Researcher: A lone histidine sits among the leucines and aromatic residues of this helical site on a protein listed as cingulin from Enterococcus.

The target sequence is MDKNNYDQERARYNRLILENENKSDSLKQEQRKVEEHLYQLKEDLQRGYRTLTMLNEEEKSTENQKIHQNQQQEDEQEYFFRRQIQGLEEAFTESYSSAKKVLEKETEELYRKRGDIPWD

The starting binder, a 94-residue minibinder, is DDEDREYEREDLEEYFGRLEERLEALGKMLKRLKRTFKKDPDKDDDEEEKDDDGDEPDAEEHDDLFRLYREFFKAFVDYFLRLAEKRRKKRKKD

Modelled complex:
Amino acid sequence: MDKNNYDQERARYNRLILENENKSDSLKQEQRKVEEHLYQLKEDLQRGYRTLTMLNEEEKSTENQKIHQNQQQEDEQEYFFRRQIQGLEEAFTESYSSAKKVLEKETEELYRKRGDIPWD
Amino acid sequence: DDEDREYEREDLEEYFGRLEERLEALGKMLKRLKRTFKKDPDKDDDEEEKDDDGDEPDAEEHDDLFRLYREFFKAFVDYFLRLAEKRRKKRKKD
Repeated sequence: MDKNNYDQERARYNRLILENENKSDSLKQEQRKVEEHLYQLKEDLQRGYRTLTMLNEEEKSTENQKIHQNQQQEDEQEYFFRRQIQGLEEAFTESYSSAKKVLEKETEELYRKRGDIPWD
Repeated sequence: DDEDREYEREDLEEYFGRLEERLEALGKMLKRLKRTFKKDPDKDDDEEEKDDDGDEPDAEEHDDLFRLYREFFKAFVDYFLRLAEKRRKKRKKD
């Protein structure tokens, strides 16, 4: 019986498991950064749209009523961008969920392999 | 309104710089996610079918996301350039 070889093999699996846990933590941090970027994109879209609306209102009050059509186009464009941001949110959430499941499956397999190693 | 008007000139170039940085960061994170998907074990044998332009569900999904991100970036920059143009036009009216 070679206890030393079995202990070294267990230590190797322990390191692999720790690496996967670090990858999982890294994925969580990246997902939060993605969510923050998307939140900031939504904020920026809303500010740009409000600024355009204010500029259109000022022109309406001074002269030109054709601005109503411009406002409708800007409303549709804001809605389009909002849908694009929502699509990005859904795609990233799905991708991060899938990546986390892959890492969980790998970690479960590593635990199983470590448990198969004889103790003596 | 007048606080919003100081938003426009030099701030717009700075804002575009921040926007580009955000979009580049999102692109990098998406590429990193694609690499994690490539470690899926069941694709070990015939991953080359994914190079086959025919049908690569994972690659197609990530390409679609990347395309959406780039089209959004282009549309958003163009939208902001229109905003800057409208502010410039308004100030010239004075």

Modeller: All structures and binding outcomes here are computed, and none is measured. The starting binder has no reliable modelled position on the target. Each design makes substitutions in the parent sequence, the best binder so far, and is compared with it.

Researcher: How do leucine 19 to isoleucine and leucine 30 to tyrosine change affinity?

Modeller: They probably raise it. The binder's first helix now settles into place, with Ile19 against target Leu41 and Asp44, and Tyr30 against target Ala91 and Phe92. Both offer nonpolar surface, though their contributions cannot be separated. This becomes the parent sequence.

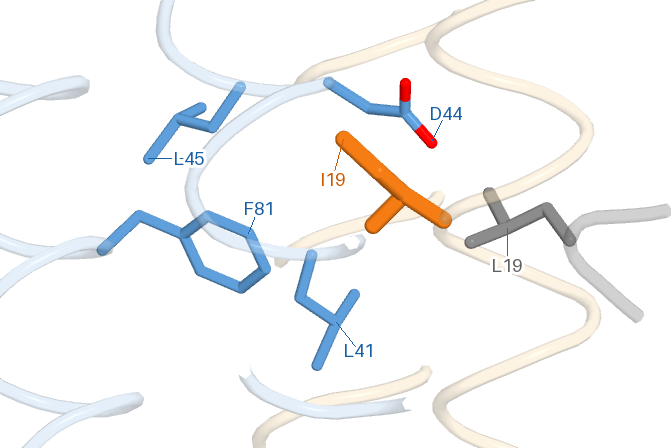
Leucine 19 to isoleucine near target Leu41, Asp44, Leu45 and Phe81, with the old side chain gray, the new one orange and target residues blue. The close-ups each come from a single predicted structure, whose polar contacts are dashed; the text goes by what most predictions agree on, which may be fewer bonds.

Researcher: True or false: leucine 23 to glutamate with aspartate 42 to lysine would cost some binding.

Modeller: True, binding is predicted to fall, and the placement becomes uncertain. In the parent, Leu23 rests on target Leu41 and Phe81, while Asp42 is in a loop without lasting contact. A charge in that greasy patch is the likelier cause.

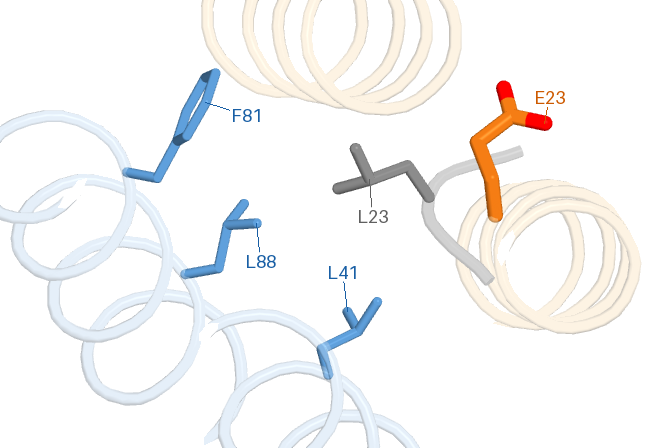
Leucine 23 to glutamate near target Leu41, Phe81 and Leu88.

Researcher: Is binding better after arginine 22 to lysine, leucine 23 to serine and tyrosine 30 to tryptophan?

Modeller: No, it is predicted to be far worse, with no dependable binding mode. The parent's Arg22 hydrogen-bonds to target His37 and forms a salt bridge with target Asp44. Lysine may not manage both, serine gives up Leu23's hydrophobic bulk, and tryptophan may crowd target Phe92.

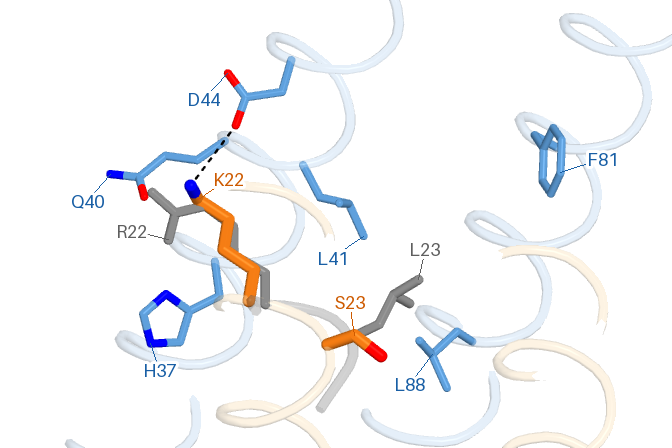
Arginine 22 to lysine and leucine 23 to serine near target His37, Gln40, Leu41, Asp44 and Phe81.

Researcher: Would I regret ordering isoleucine 19 to phenylalanine with proline 41 to lysine?

Modeller: Probably; modelled binding worsens and the docking turns unreliable. A ring may be too large for Ile19's place beside target Leu41, but the binder also loses loop residue Pro41, which touches target Val102.

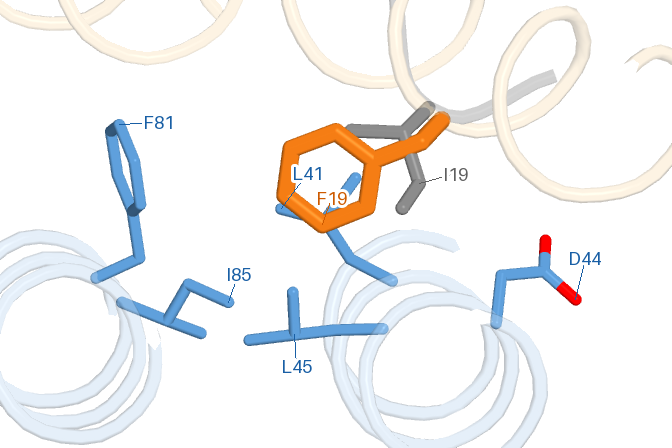
Isoleucine 19 to phenylalanine near target Leu41, Asp44, Leu45, Phe81 and Ile85.

Researcher: Can you tell me whether glutamate 8 to tyrosine, arginine 18 to alanine and phenylalanine 66 to leucine improve or worsen binding?

Modeller: They worsen predicted binding and leave the position unresolved. Removing Glu8 should ease repulsion from target Glu58. However, Arg18's salt bridge to target Asp44 goes too, and Phe66, on the second helix, gives up its ring against target Leu88 and Phe92.

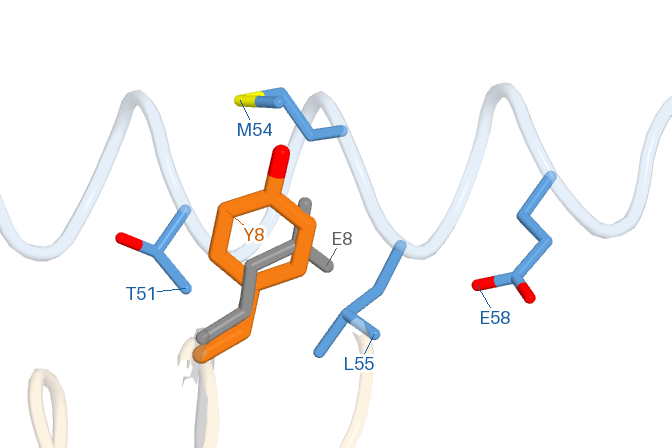
Glutamate 8 to tyrosine near target Thr51, Met54, Leu55 and Glu58.

Researcher: How does methionine 29 to lysine change affinity?

Modeller: It probably lowers it sharply, and no clear arrangement survives. Met29 lies across target Glu30, Lys33 and Val34. Lysine is similarly long, but its charge plausibly suits neither the valine nor the target's own lysine.

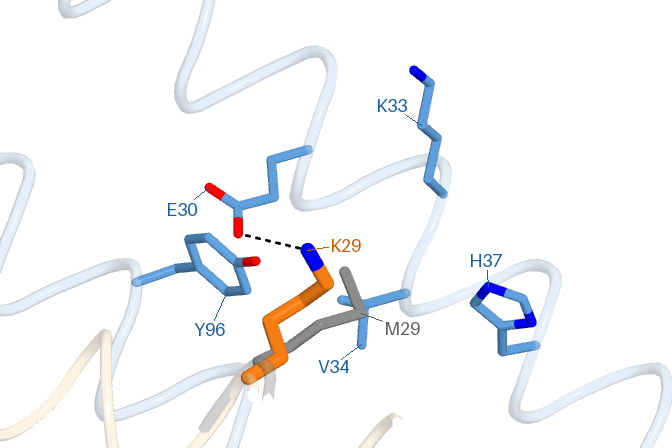
Methionine 29 to lysine near target Glu30, Lys33, Val34, His37 and Tyr96.

Researcher: True or false: arginine 18 to phenylalanine with leucine 33 to aspartate would weaken binding.

Modeller: True, the predicted loss is large, and the binder has no settled position. Arg18 can no longer pair with target Asp44. Leu33, which leans on target Ser95 and Tyr96, becomes a short acid that is costly to shield from water. Either could be responsible.

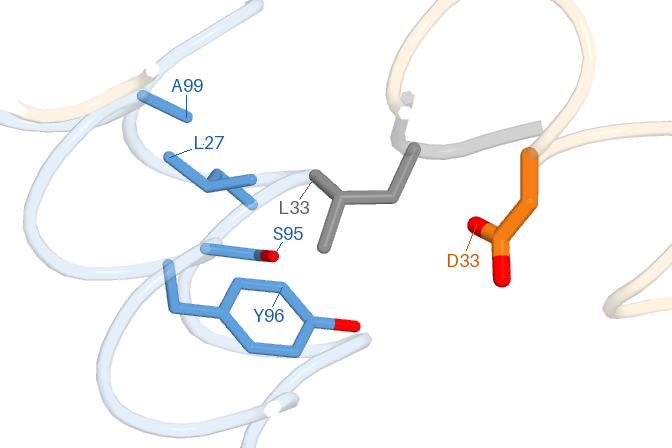
Leucine 33 to aspartate, overlaid on the parent's pose, near target Leu27, Ser95, Tyr96 and Ala99.

Researcher: Is binding better after arginine 18 to alanine, tyrosine 30 to phenylalanine and arginine 91 to tyrosine?

Modeller: No, it is computed to be worse, and the placement is doubtful. Tyr30 loses only a hydroxyl, and Arg91 merely grazes target Glu58 in the parent. That casts suspicion on the missing Arg18 salt bridge, although this substitution never appears alone.

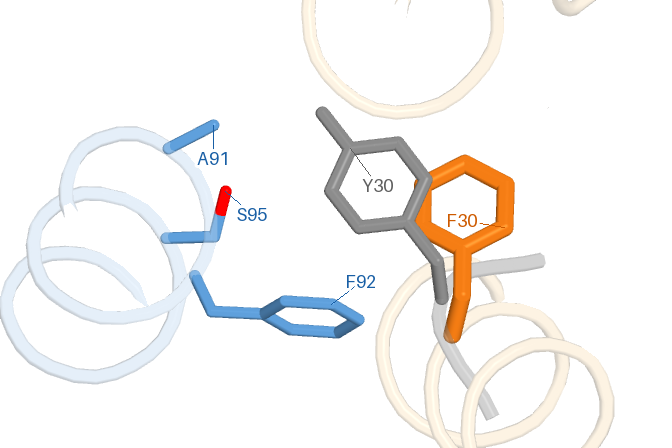
Tyrosine 30 to phenylalanine near target Ala91, Phe92 and Ser95.

Researcher: Is phenylalanine 66 to tryptophan something I'd regret ordering?

Modeller: Not really; predicted binding is about unchanged. The larger ring keeps target Leu88 but loses target Phe92, while binder Phe76 picks up target Phe81. The trade appears even, and the parent keeps Phe66.

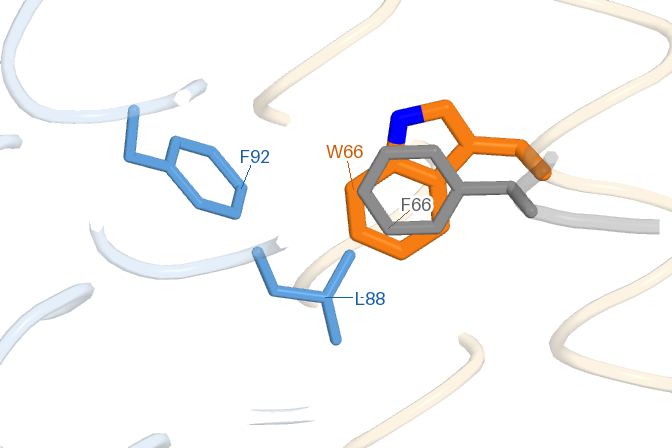
Phenylalanine 66 to tryptophan near target Leu88 and Phe92.

Researcher: Does phenylalanine 72 to histidine improve or worsen binding?

Modeller: Neither; it looks neutral in the prediction. Histidine still meets target Phe80 and Phe81 but lets go of Gln77, and binder Phe76 gains target Tyr49 and Phe81. A smaller, more polar ring seems tolerated, but it is not carried forward.

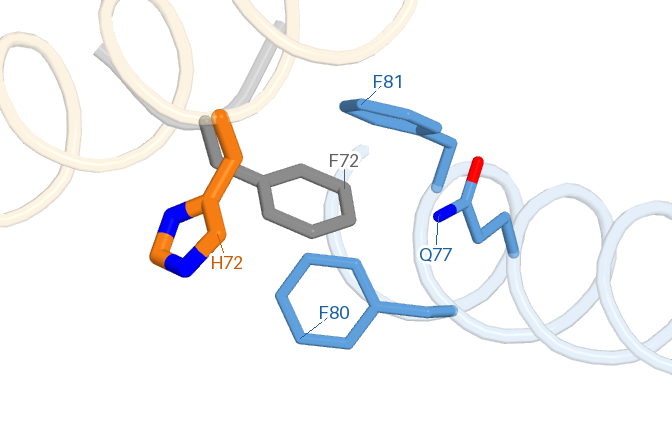
Phenylalanine 72 to histidine near target Gln77, Phe80 and Phe81.

Researcher: How does glutamate 8 to leucine change affinity?

Modeller: It probably raises it. Glu8 sits near the like charge of target Glu58, whereas Leu8 nestles against target Thr51, Met54 and Leu55. Binder Phe76 also gains target Phe81. The earlier tyrosine removes that charge too, so its design may suffer from the ring's bulk or the accompanying substitutions. Leu8 joins the parent sequence.

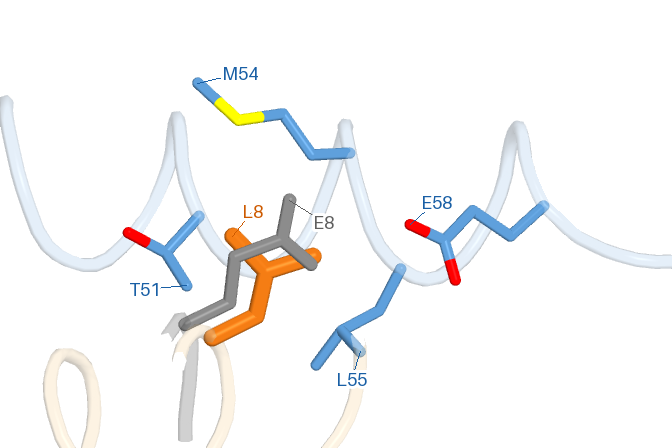
Glutamate 8 to leucine near target Thr51, Met54, Leu55 and Glu58.

Researcher: True or false: leucine 26 to isoleucine would cost some binding.

Modeller: True, and the predicted cost is large. Leu26 fits among target Val34, His37, Leu38 and Phe92. Isoleucine, branching nearer the backbone, misses Val34, and binder Leu12 loses target Thr51. New contacts, including a salt bridge from binder Arg5 to target Glu59, do not compensate. The pocket seems sensitive to shape, though these small changes hardly explain so big a drop.

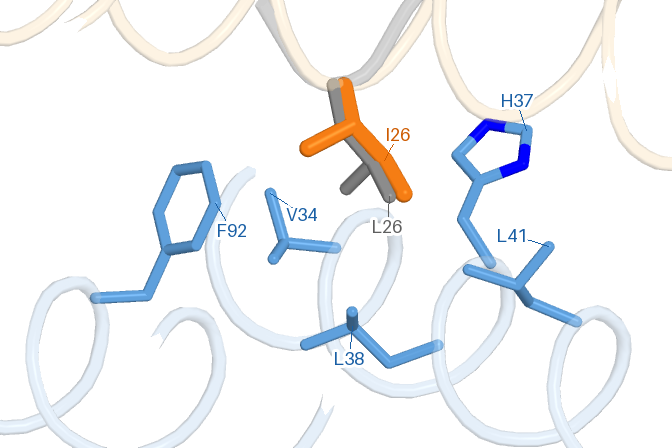
Leucine 26 to isoleucine near target Val34, His37, Leu38, Leu41 and Phe92.

Researcher: Is binding better after tyrosine 69 to phenylalanine?

Modeller: Not better; it is predicted to stay about level. Without its hydroxyl, the ring keeps target Gln84 and Leu88 and adds Phe81 and Ile85, while binder Phe76 reaches target Tyr49. The extra contacts bring no evident benefit, so Tyr69 stays.

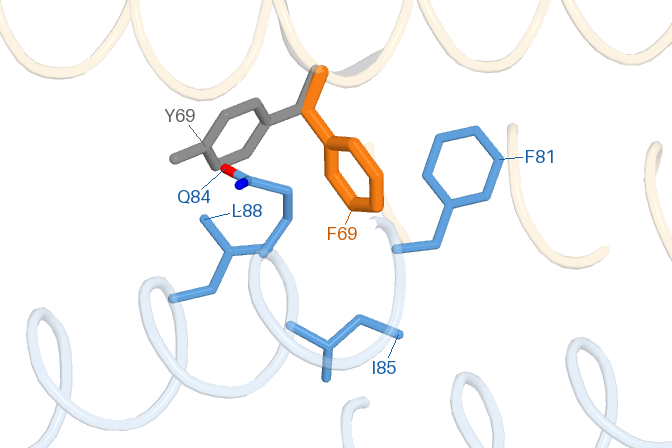
Tyrosine 69 to phenylalanine near target Phe81, Gln84, Ile85 and Leu88.

Researcher: Would I regret arginine 22 to glutamine, phenylalanine 76 to isoleucine and arginine 91 to isoleucine?

Modeller: Probably; computed binding gets worse. Gln22 preserves the hydrogen bond to target His37 but, being neutral, loses the salt bridge to target Asp44. Ile76 fails to hold target Phe81 as the ring does, and binder position 91 makes no steady contact either way. Both lost interactions may matter.

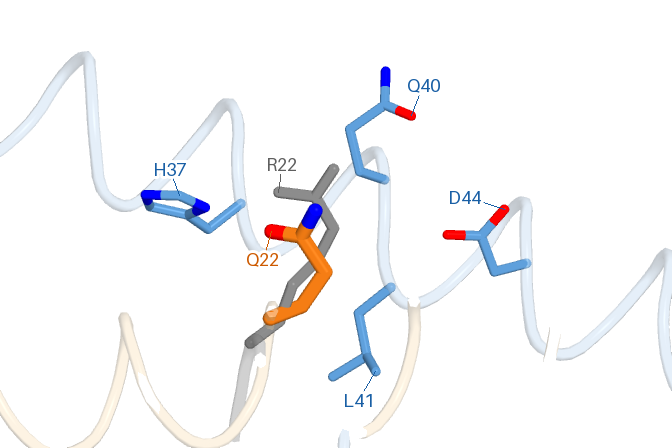
Arginine 22 to glutamine near target His37, Gln40, Leu41 and Asp44.

Researcher: Do leucine 26 to lysine, phenylalanine 80 to leucine and arginine 87 to glutamine improve or worsen binding?

Modeller: They greatly worsen predicted binding, leaving no trustworthy placement. Lysine brings charge to Leu26's largely hydrophobic pocket, a likely problem. The other substitutions also disturb binder Phe80's contact with target Leu52 and Arg87's hydrogen bond to target Asn56.

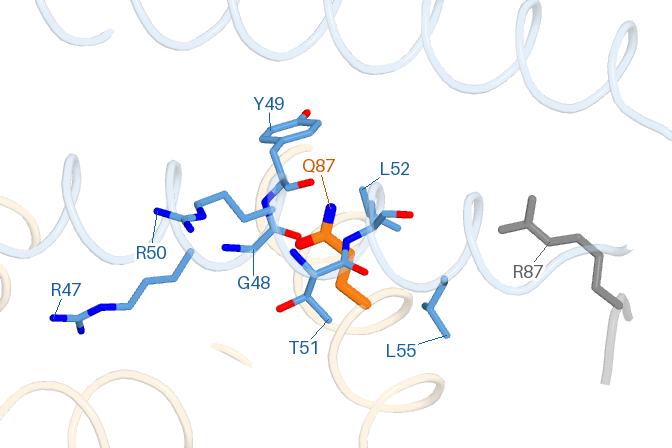
Arginine 87 to glutamine, overlaid on the parent's pose, with target Tyr49, Thr51, Leu52 and Leu55.

Researcher: How do tyrosine 30 to leucine, aspartate 55 to alanine and aspartate 78 to glutamate change affinity?

Modeller: They probably raise it substantially. Tyr30 touches target Phe92, yet neither the restored leucine nor the other new side chains contact the target steadily. Elsewhere, binder Arg9 gains target Leu55 and binder Phe16 gains target Leu45 and Tyr49, while binder Phe37 loses target Leu103. The helices may seat better, but the contacts do not show which substitution is responsible. All three enter the parent sequence.

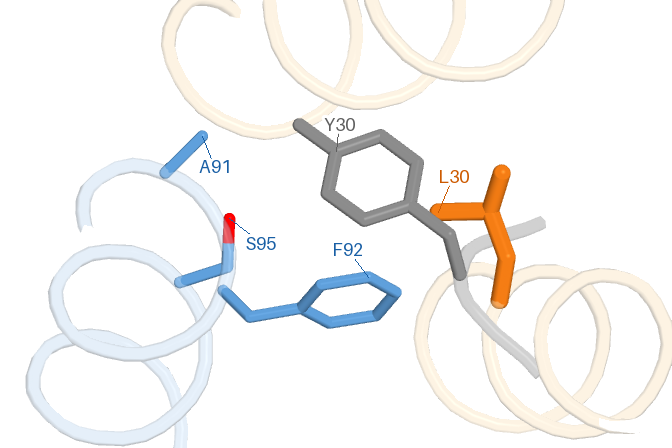
Tyrosine 30 to leucine near target Ala91, Phe92 and Ser95.

Researcher: True or false: arginine 9 to valine, leucine 12 to threonine and phenylalanine 37 to tyrosine would cost binding.

Modeller: True, much of the predicted binding is lost. Val9 no longer reaches target Leu55, and Thr12 only brushes target Thr51, where Leu12 covers target Gly48 and Leu52. Tyr37 keeps target Ala99 but trades Ser98 for Leu27 and Leu103. The binder shifts, and its Phe16 leaves target Leu45 and Tyr49. The shorter side chains plausibly loosen that end of the helix, though tyrosine may contribute.

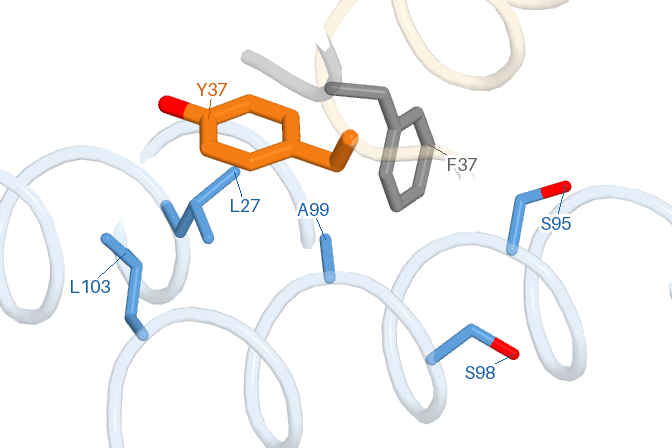
Phenylalanine 37 to tyrosine near target Leu27, Ser95, Ser98, Ala99 and Leu103.

Researcher: Which design comes out best overall?

Modeller: The one that restores Leu30 and carries Leu8, Ile19, Ala55 and Glu78. It is predicted to bind far better than the start, with a confidently modelled interface.

Its sequence is DDEDREYLREDLEEYFGRIEERLEALGKMLKRLKRTFKKDPDKDDDEEEKDDDGAEPDAEEHDDLFRLYREFFKAFVEYFLRLAEKRRKKRKKD

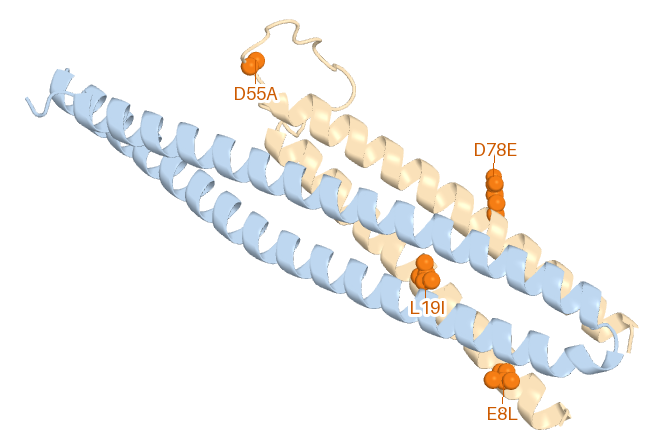
The final complex, with the target pale blue, the binder pale orange and side chains that differ from the start as orange spheres.

Researcher: What does this target want from a binder?

Modeller: The predictions favor a hydrophobic stripe along the binder's first helix. Single substitutions support leucine at 8 against target Met54 and Leu55, leucine at 26 among target Val34, His37, Leu38 and Phe92, and methionine at 29 beside target Lys33 and Val34. Leu12, Phe16, Ile19, Leu23, Leu33 and Phe37 complete the stripe, on less direct evidence.

Binder Arg18 and Arg22 pair with target Asp44, and Arg22 also hydrogen-bonds to the histidine. On the second helix, Phe72, Phe76 and Tyr79 gather around target Phe81, while Arg87 and Lys90 pair with target Glu59. Some ring swaps at binder positions 66, 69 and 72 are tolerated without gain.

The predictions argue against putting charge in the stripe, shrinking its side chains, using isoleucine at 26, placing an acid at 8 or removing the arginines that face target Asp44.